The surface that this binder covers is a shallow, mostly greasy patch of β-strands, with a few polar residues at its rim and a loop running along one edge. It belongs to the large ribosomal subunit protein bL21 from Bacteria, which binds ribosomal RNA. The binder is an 80-residue minibinder that lays two helices across the patch.

Target sequence: MEFAVIKTGGKQYKVSVGDSVNIEKMRGEFKEGDKITFDKVLLVDNGKDTTTIGTPYIDGAKVEAVLEKIGRAKKVIVIKYKQKSRYFKKNGHRQPFFKVKIAAIV

Starting binder sequence: DEEDDEEEAERFFDRLTEIFIRFVDKFEKKLEEADPSKREEIEREYYNGQKNIKEMLRDAREEVREARRRRRREEEEEND

Co-folded model of the target and the binder:
Amino acid sequence: MEFAVIKTGGKQYKVSVGDSVNIEKMRGEFKEGDKITFDKVLLVDNGKDTTTIGTPYIDGAKVEAVLEKIGRAKKVIVIKYKQKSRYFKKNGHRQPFFKVKIAAIV
Amino acid sequence: DEEDDEEEAERFFDRLTEIFIRFVDKFEKKLEEADPSKREEIEREYYNGQKNIKEMLRDAREEVREARRRRRREEEEEND
């Protein structure tokens, strides 16, 4: 099966066409349904006998996706009764994420 | 079609290992065939590509570990 490895937000993601992938939120103004093009492609494997590896990125390679959801991870209430002073601070900081649907590996 | 996450992660890690081996072979052949004046450039390409694959291997290995942890948590929930 064809796949690529992309780098965005300092993290790497293995993607194939048709995947829905949660990635770190990108800077800028985005709306659900927006098209996103990832141009930092580290590796493309065609699912057969050809693998291209970037040094550091593959020139001309792109991964196209559609932004499905802008969200935050569920509020994590860490139960810290082993460390009572911190567990009585229920500070819910939800990390933002983008859920993207992979449309093409170019 | 309903391959579990652990098996998928292990297969991807194995695939990356194969790719790394082929990358090293390709680099050494390229270095043998190149003009001496291009040696430094070729070595830089190898270093950058090796760095990329090593990071991918590290992330893939961590994904295998995470998948194993998820499987154990699911087994604990089923036994409750």

On the target, the strands offered Phe3, Val5, Leu42, Leu43 and Ile53 as greasy surface, with Gln12, Lys14, Asp45 and Thr51 as polar neighbors. The loop contributed Gly54, Thr55 and Pro56. In the starting design, the binder's helix 1 placed Phe12 on Phe3 and Lys14, Arg15 on Phe3 and Asp45, Ile19 on Leu43, Thr51 and Ile53, and Phe23 on Ile53. Its helix 2 placed Glu45, Asn48 and Asn52 along the loop, Ile53 on the target's Ile53, Glu55 by Gln12, and Met56 over Val5, Leu42 and Leu43. Structures and outcomes here are all computed: each verdict on binding comes from a predicted score for the interface, not from a measurement.

Trial 1 combined Glu8Asp, Phe23Leu and Glu55Ala. Predicted binding was much weaker, and the running best stayed as it was. Phe23 had covered Ile53, Glu55 had hydrogen-bonded to Gln12, and Glu8 had only grazed Lys14. The variant had no reliable modelled placement. Leucine lacks phenylalanine's flat ring and alanine cannot replace glutamate's hydrogen bond, so either loss may have contributed.

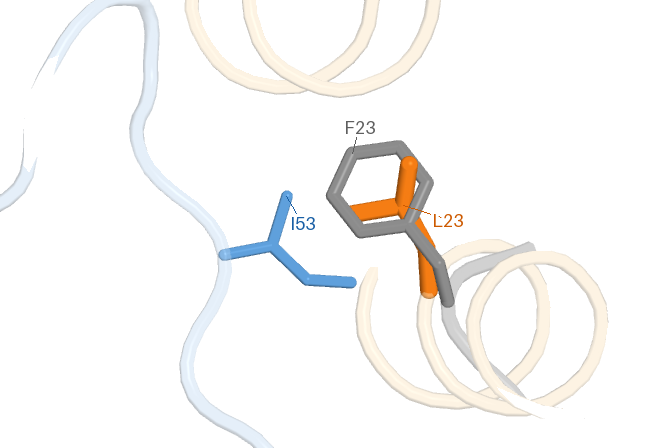
Phe23Leu near target Ile53, with the old side chain gray, the new one orange and the target's residues blue; the variant is laid onto the earlier pose. Throughout, dashed lines are the polar contacts of just the one model drawn; some don't hold up in repeat predictions, and the text doesn't count them.

Trial 2 brought Arg15Tyr, Ile53Leu and Met56Ile. The modelled interaction got stronger, and all three edits were carried forward. Arg15 had formed a salt bridge with Asp45 and lain on Phe3; Tyr15 kept both neighbors, with a hydrogen bond to Asp45. Leu53 still met the target's Ile53, while Ile56 kept Val5 and Leu43 but gave up Leu42. Ile19 also lost Leu43 and Ile53. One likely gain was tyrosine's aromatic ring beside Phe3, though the edits were not separated.

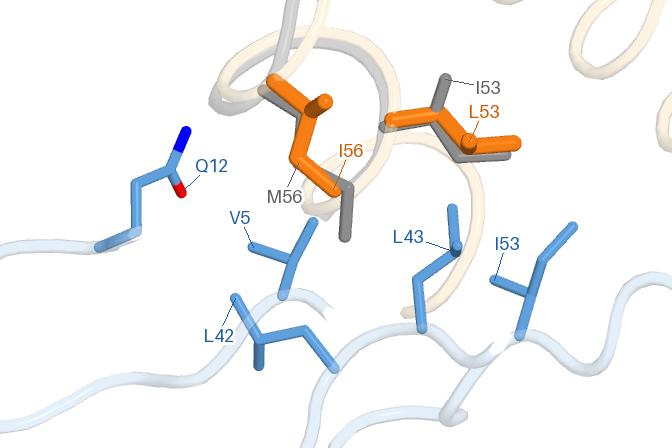
Met56Ile and Ile53Leu beside target Val5, Leu42, Leu43 and Ile53.

Trial 3 paired Leu53Val with Asp59Gly. Predicted binding fell sharply, so neither edit was kept. Leu53 had rested on the target's Ile53, and Asp59 had hydrogen-bonded to Gln12. The variant gave no trustworthy pose. Valine is smaller than leucine, and glycine has no side chain to reach Gln12; the trial cannot say which mattered more.

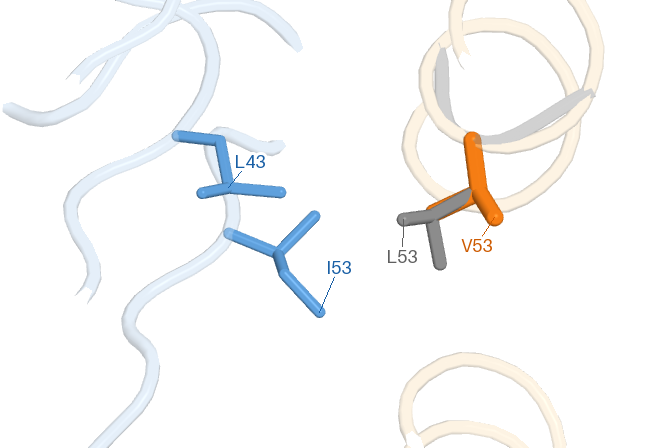
Leu53Val near target Leu43 and Ile53, laid onto the earlier pose.

Trial 4 tested Phe12Tyr, Ile56Val and Asp59Leu. The modelled interaction got much weaker, and the running best was unchanged. Before the edits, Phe12 covered Phe3 and Lys14, Ile56 filled the space by Val5 and Leu43, and Asp59 bonded to Gln12. None of these contacts could be confirmed afterwards. Leucine cannot hydrogen-bond to Gln12 through its side chain, which may be part of the reason.

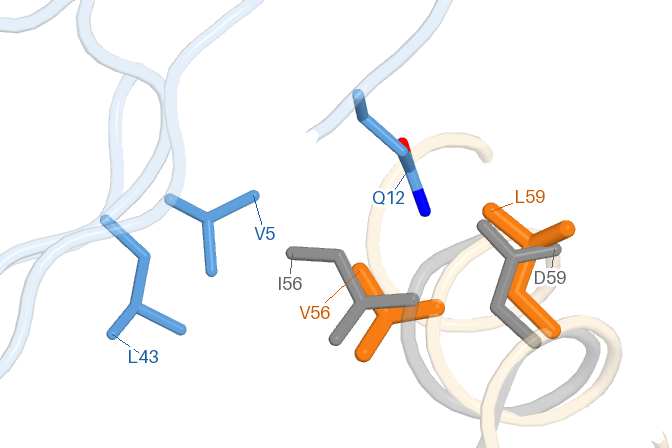
Ile56Val and Asp59Leu near target Val5, Gln12 and Leu43, laid onto the earlier pose.

Trial 5 changed two neighbors on helix 1, Ile19Gln and Phe23Val. Predicted binding was far weaker, and both edits were dropped. Ile19 had touched Thr51 and Phe23 had covered Ile53; the new pair had no dependable placement. Glutamine is polar where isoleucine was greasy, and valine is much smaller than phenylalanine, so the greasy contact probably shrank.

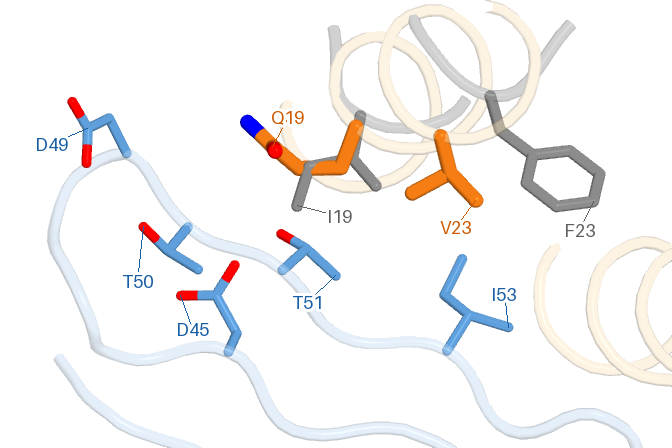
Ile19Gln and Phe23Val near target Asp45, Thr51 and Ile53.

Trial 6 put in Ile19Asn and Glu45Gln. Again the modelled interaction weakened greatly, leaving the running best in place. Ile19 had sat against Thr51, and Glu45, on helix 2, against Thr55 in the loop. The model was unsure where the variant belonged. Asparagine is smaller and more polar than isoleucine, a plausible cause, but the Glu45 edit came with it.

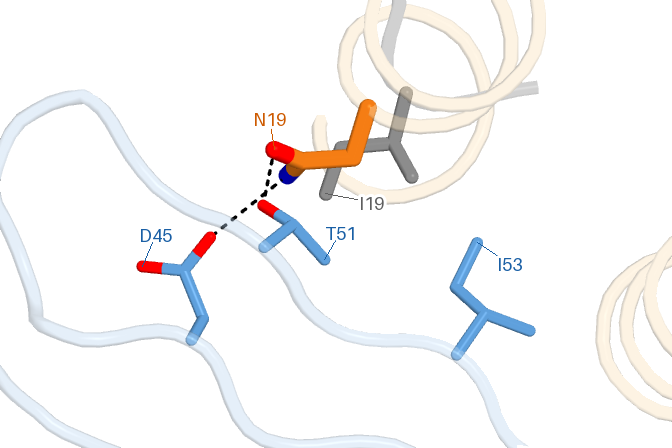
Ile19Asn near target Asp45, Thr51 and Ile53.

Trial 7 introduced Phe12Trp and Tyr15His. Much weaker predicted binding followed, and neither edit was adopted. Phe12 had lain on Phe3 and Lys14, while Tyr15 had touched Phe3 and hydrogen-bonded to Asp45. No confident contacts replaced them. Tryptophan is bulkier than phenylalanine and may not have fitted, but the histidine could equally be to blame.

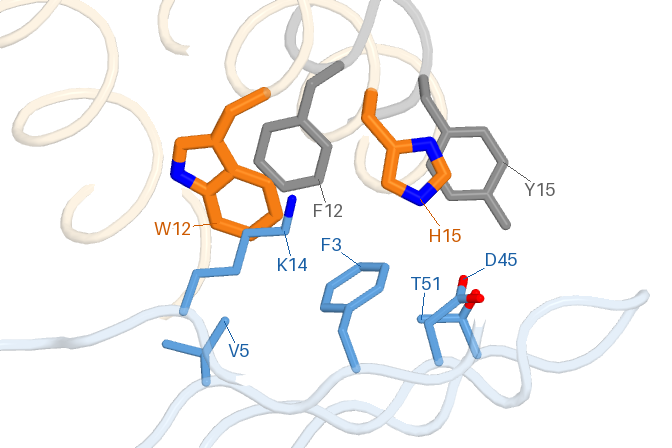
Phe12Trp and Tyr15His near target Phe3, Val5, Lys14 and Asp45.

Trial 8 moved to the loop side of helix 2 with Gly49Ser and Asn52Val. The modelled interaction became stronger, and the pair joined the running best. Gly49 had made only light contact; the side chain of Ser49 hydrogen-bonded to the backbone of Gly54 and also touched Ile53. Asn52 gave up its hydrogen bonds to the backbone of Gly54 and Pro56, and Val52 lay against Leu42, Ile53 and Pro56 instead. Glu45 lost Thr55 and Asn48 lost Pro56. A greasy valine suits those greasy neighbors, which probably helped.

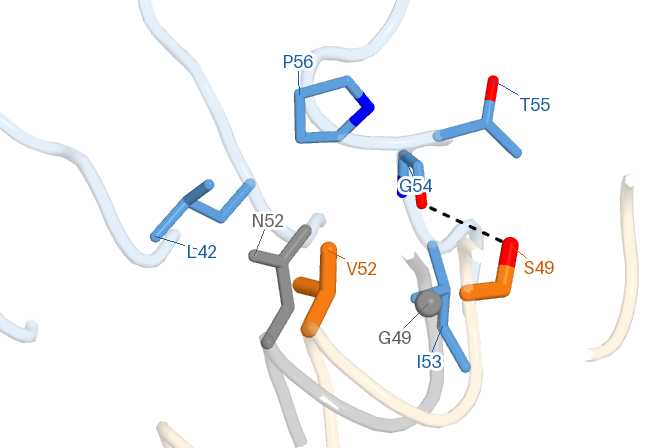
Asn52Val and Gly49Ser near target Leu42, Ile53, Gly54 and Pro56.

Trial 9 joined Asn48Ala to Glu55Ser. Predicted binding was stronger, and both edits were kept. Ala48 still touched Thr55, as Asn48 had. Glu55 had been only loosely near Gln12 in the running best, whereas Ser55 hydrogen-bonded to it through both backbone and side chain. Ser49 added a hydrogen bond to the backbone of Ile53. The small, polar serine may have allowed a closer approach to Gln12.

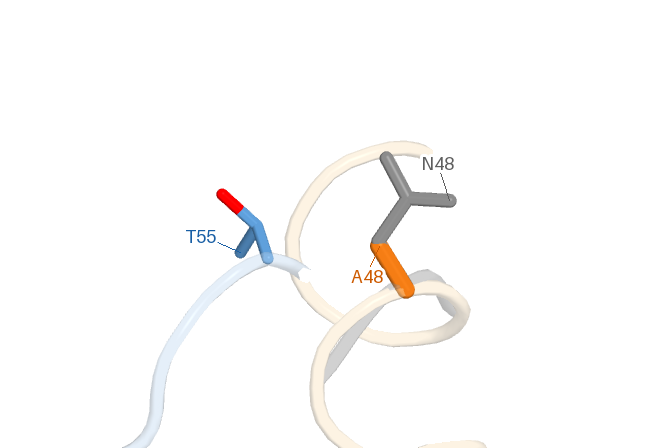
Asn48Ala near target Thr55.

Trial 10 altered residues away from the target: Asp1Gly, Glu32Ala and Glu33Ala. The modelled interaction got stronger, and all three edits were carried forward. Residue 1 lies in the loose start of the chain, and 32 and 33 lie on helix 1. None had a steady target contact before or after, so the contacts do not explain the gain.

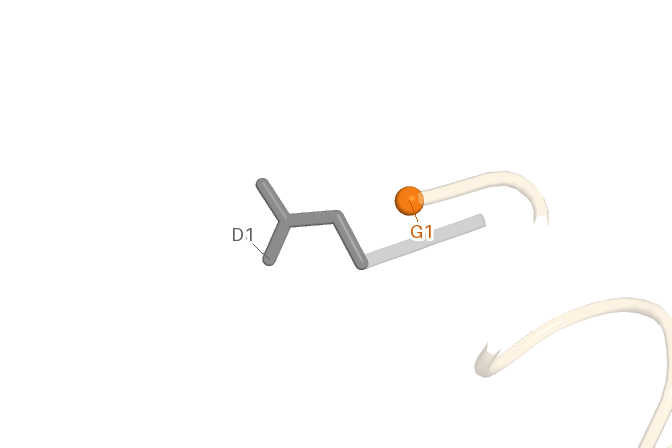
Asp1Gly, with no target residue close enough to be drawn.

Trial 11 comprised Glu41Ala, Asp59Thr and Arg71Leu. Predicted binding was about the same, and the running best stayed. Thr59 kept the hydrogen bond to Gln12 that Asp59 had made, which may be why little changed. Residues 41 and 71 had no steady target contact in either version. Ile56 picked up Leu42.

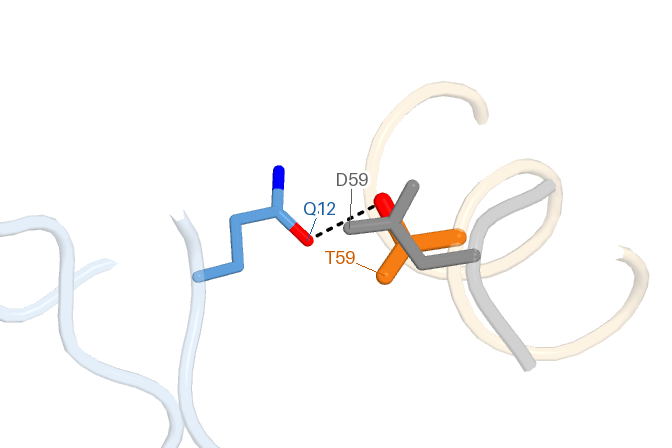
Asp59Thr near target Gln12.

Trial 12 set Glu8His alongside Val52Ala. Predicted binding dropped steeply, and the edits were not kept. Val52 had covered Leu42, Ile53 and Pro56, while Glu8 had no steady contact with the target. The variant could not be placed with confidence. Alanine is smaller than valine and would cover less of that greasy surface, the likelier cause, though Glu8His was not tested apart.

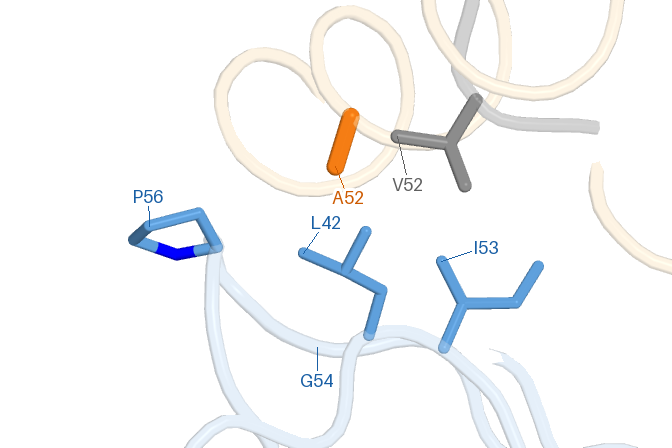
Val52Ala near target Leu42, Ile53, Gly54 and Pro56.

Trial 13 held Leu57Ile and Asp59Thr. The modelled interaction hardly moved, so the running best was retained. Thr59 again hydrogen-bonded to Gln12, and residue 57 had no steady target contact either way. Elsewhere Arg22 formed a salt bridge with Asp45, Leu53 met Ile53, and Ile56 reached Leu42. These extra contacts brought no clear predicted gain, and the contacts do not show why.

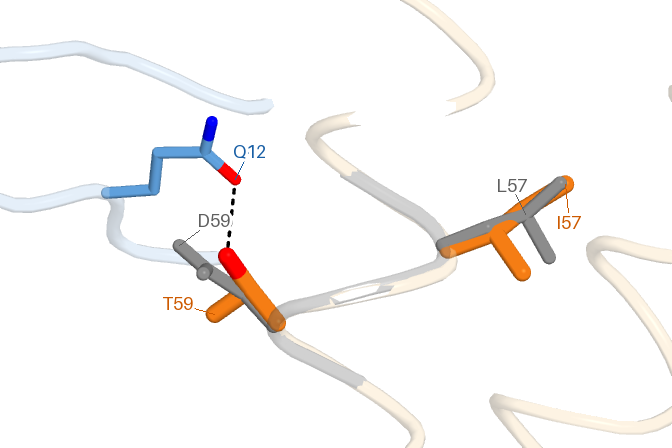
Asp59Thr and Leu57Ile near target Gln12, with the old binder laid onto the new pose.

Trial 14 gathered Phe12Tyr, Phe23Tyr and Asp59Asn. Predicted binding was roughly level with the running best, which was kept. Tyr12 stayed on Phe3 and Lys14, and Tyr23 on Ile53. Asn59 touched Gln12 without the earlier hydrogen bond. Ser49 lost its hydrogen bonds to the backbone of Ile53 and Gly54, while Leu53 gained Ile53 and Ile56 gained Leu42. Tyrosine keeps an aromatic ring, which probably explains why both positions accepted it.

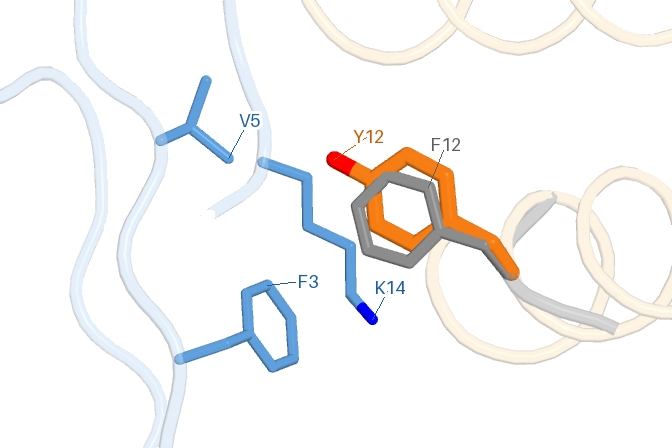
Phe12Tyr near target Phe3, Val5 and Lys14, with the old binder laid onto the new pose.

Trial 15 consisted of Leu53Ile, Asp59Asn and Arg70Ala. The modelled interaction was essentially unchanged, and the running best stood. Both Leu53 and Ile53 only skimmed the target's Leu43 and Ile53. Asn59 touched Gln12 but lost the hydrogen bond, Ile56 gained Leu42, and residue 70 had no steady target contact. Leucine and isoleucine are equally greasy and similar in size, in keeping with the small effect.

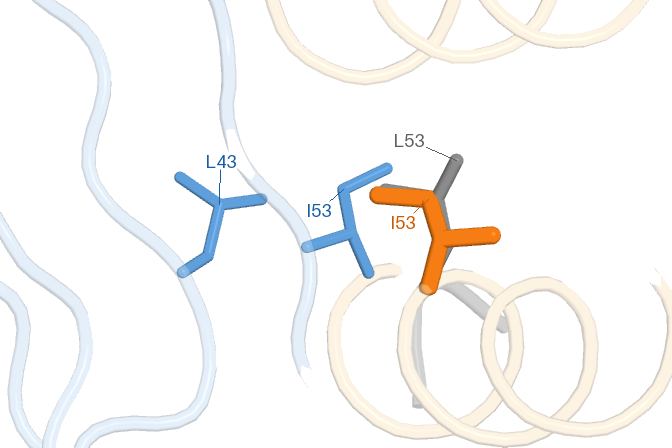
Leu53Ile near target Leu43 and Ile53.

Trial 16 changed three residues on helix 2: Ala48Gln, Val52Ile and Ile56Met. Predicted binding was much weaker, and none was taken up. Ala48 had touched Thr55, Val52 had covered Leu42, Ile53 and Pro56, and Ile56 had sat on Val5 and Leu43. The model found no convincing arrangement for the new set. All three side chains are longer than those they replaced, so crowding is a reasonable guess.

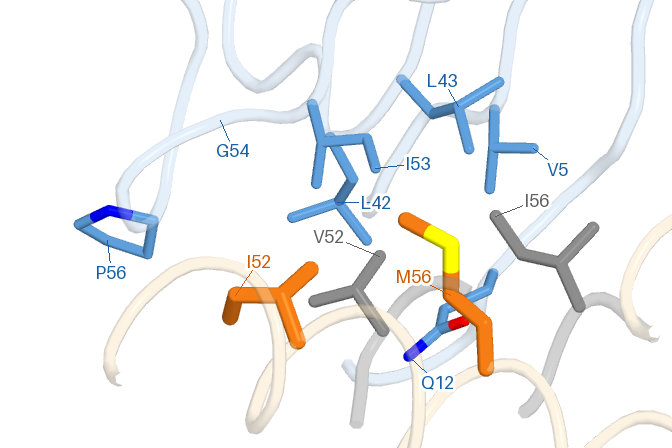
Val52Ile and Ile56Met near target Val5, Leu42, Leu43, Ile53 and Pro56.

Trial 17 contained Ile21Ala and Glu41Ala. The modelled interaction was about as strong as before, and the running best was left alone. Neither residue, on helix 1 and helix 2 respectively, had a steady target contact before or after, which fits the lack of change.

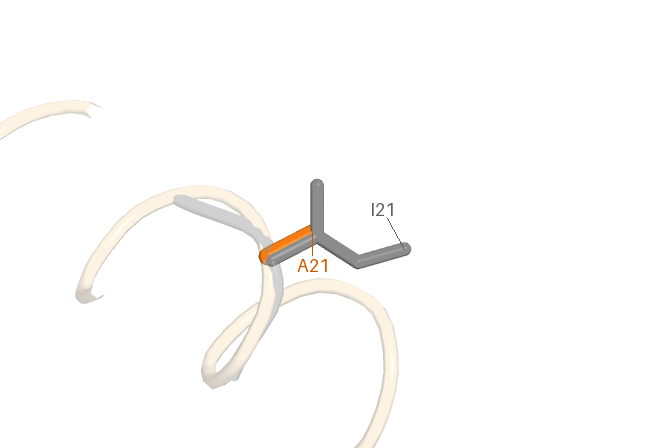
Ile21Ala, with no target residue close enough to be drawn.

Trial 18 featured Glu45Asp and Ile56Ser. Predicted binding was far weaker, and the edits were discarded. Ile56 had rested on Val5 and Leu43, and Glu45 had made slight contact with Thr55. The variant's placement was unreliable. Serine is small and polar, a poor match for greasy neighbors, and that probably outweighed the modest change at 45.

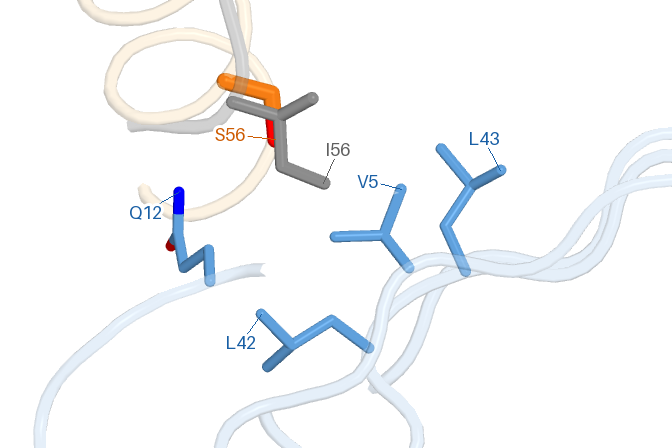
Ile56Ser near target Val5, Leu42 and Leu43, laid onto the earlier pose.

Trial 19 placed three acidic or basic residues at the interface: Phe12Glu, Phe23Lys and Ser49Asp. The modelled interaction became much weaker, and the running best held. Phe12 had covered Phe3 and Lys14, Phe23 had covered Ile53, and Ser49 had touched Ile53 and hydrogen-bonded to the backbone of Ile53 and Gly54. No believable pose remained. Charged side chains are poorly suited to greasy surface, a likely reason, though the three edits were not separated.

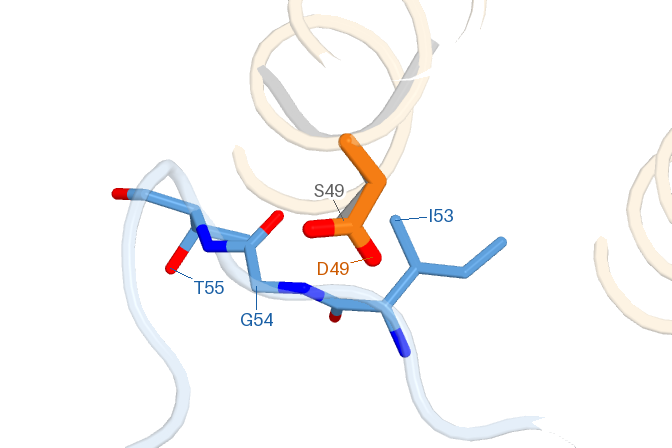
Ser49Asp near target Ile53, Gly54 and Thr55, laid onto the earlier pose.

The overall best was therefore the design that came out of trial 10, with the edits of trials 2, 8, 9 and 10 together. Its predicted binding was far stronger than the starting design's, and its modelled interface was confident.

Final binder sequence: GEEDDEEEAERFFDYLTEIFIRFVDKFEKKLAAADPSKREEIEREYYASQKVLKSILRDAREEVREARRRRRREEEEEND

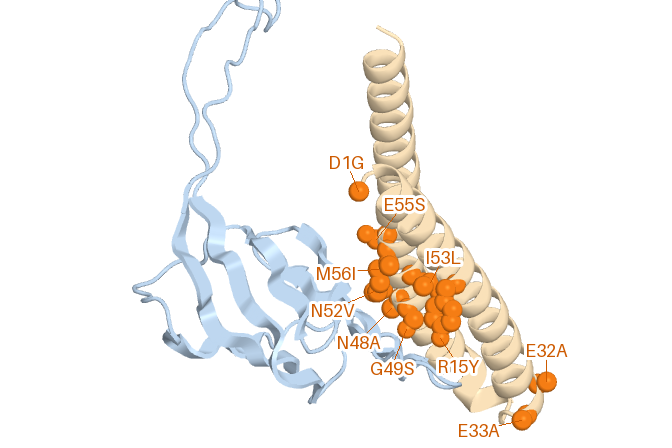
The whole final complex, with the target pale blue, the binder pale orange and the side chains that differ from the start shown as orange spheres.

For this target, the predictions favor a greasy core with a few well-placed polar contacts around it. On helix 1, positions 12 and 23 want an aromatic ring over Phe3 and Ile53: phenylalanine or tyrosine served, while every set with a smaller or charged replacement did badly, as did the one with tryptophan at 12. Tyrosine at 15 suits Phe3 and Asp45, and 19 is best left as isoleucine, since both sets with a polar residue there failed.

On helix 2, position 56 wants isoleucine against Val5 and Leu43; sets with valine, methionine or serine in its place lost heavily. Position 52 favors valine, with alanine and isoleucine both appearing in failed sets. Leucine or isoleucine works at 53. Near the loop, small residues suit 48 and 49, with alanine at 48 and serine at 49. By Gln12, serine suits 55, and 59 accepts aspartate, threonine or asparagine, but glycine and leucine there came with large losses.

What to avoid is charge or lost bulk in the greasy core, and extra length where the helix lies close to the target. Most edits were tested in groups, so these preferences are firmer for the pattern than for any single residue. Positions away from the target, such as 21, 41, 57, 70 and 71, tolerated change with little predicted effect, although the gain from the edits at 1, 32 and 33 shows that distant positions can still matter to the prediction.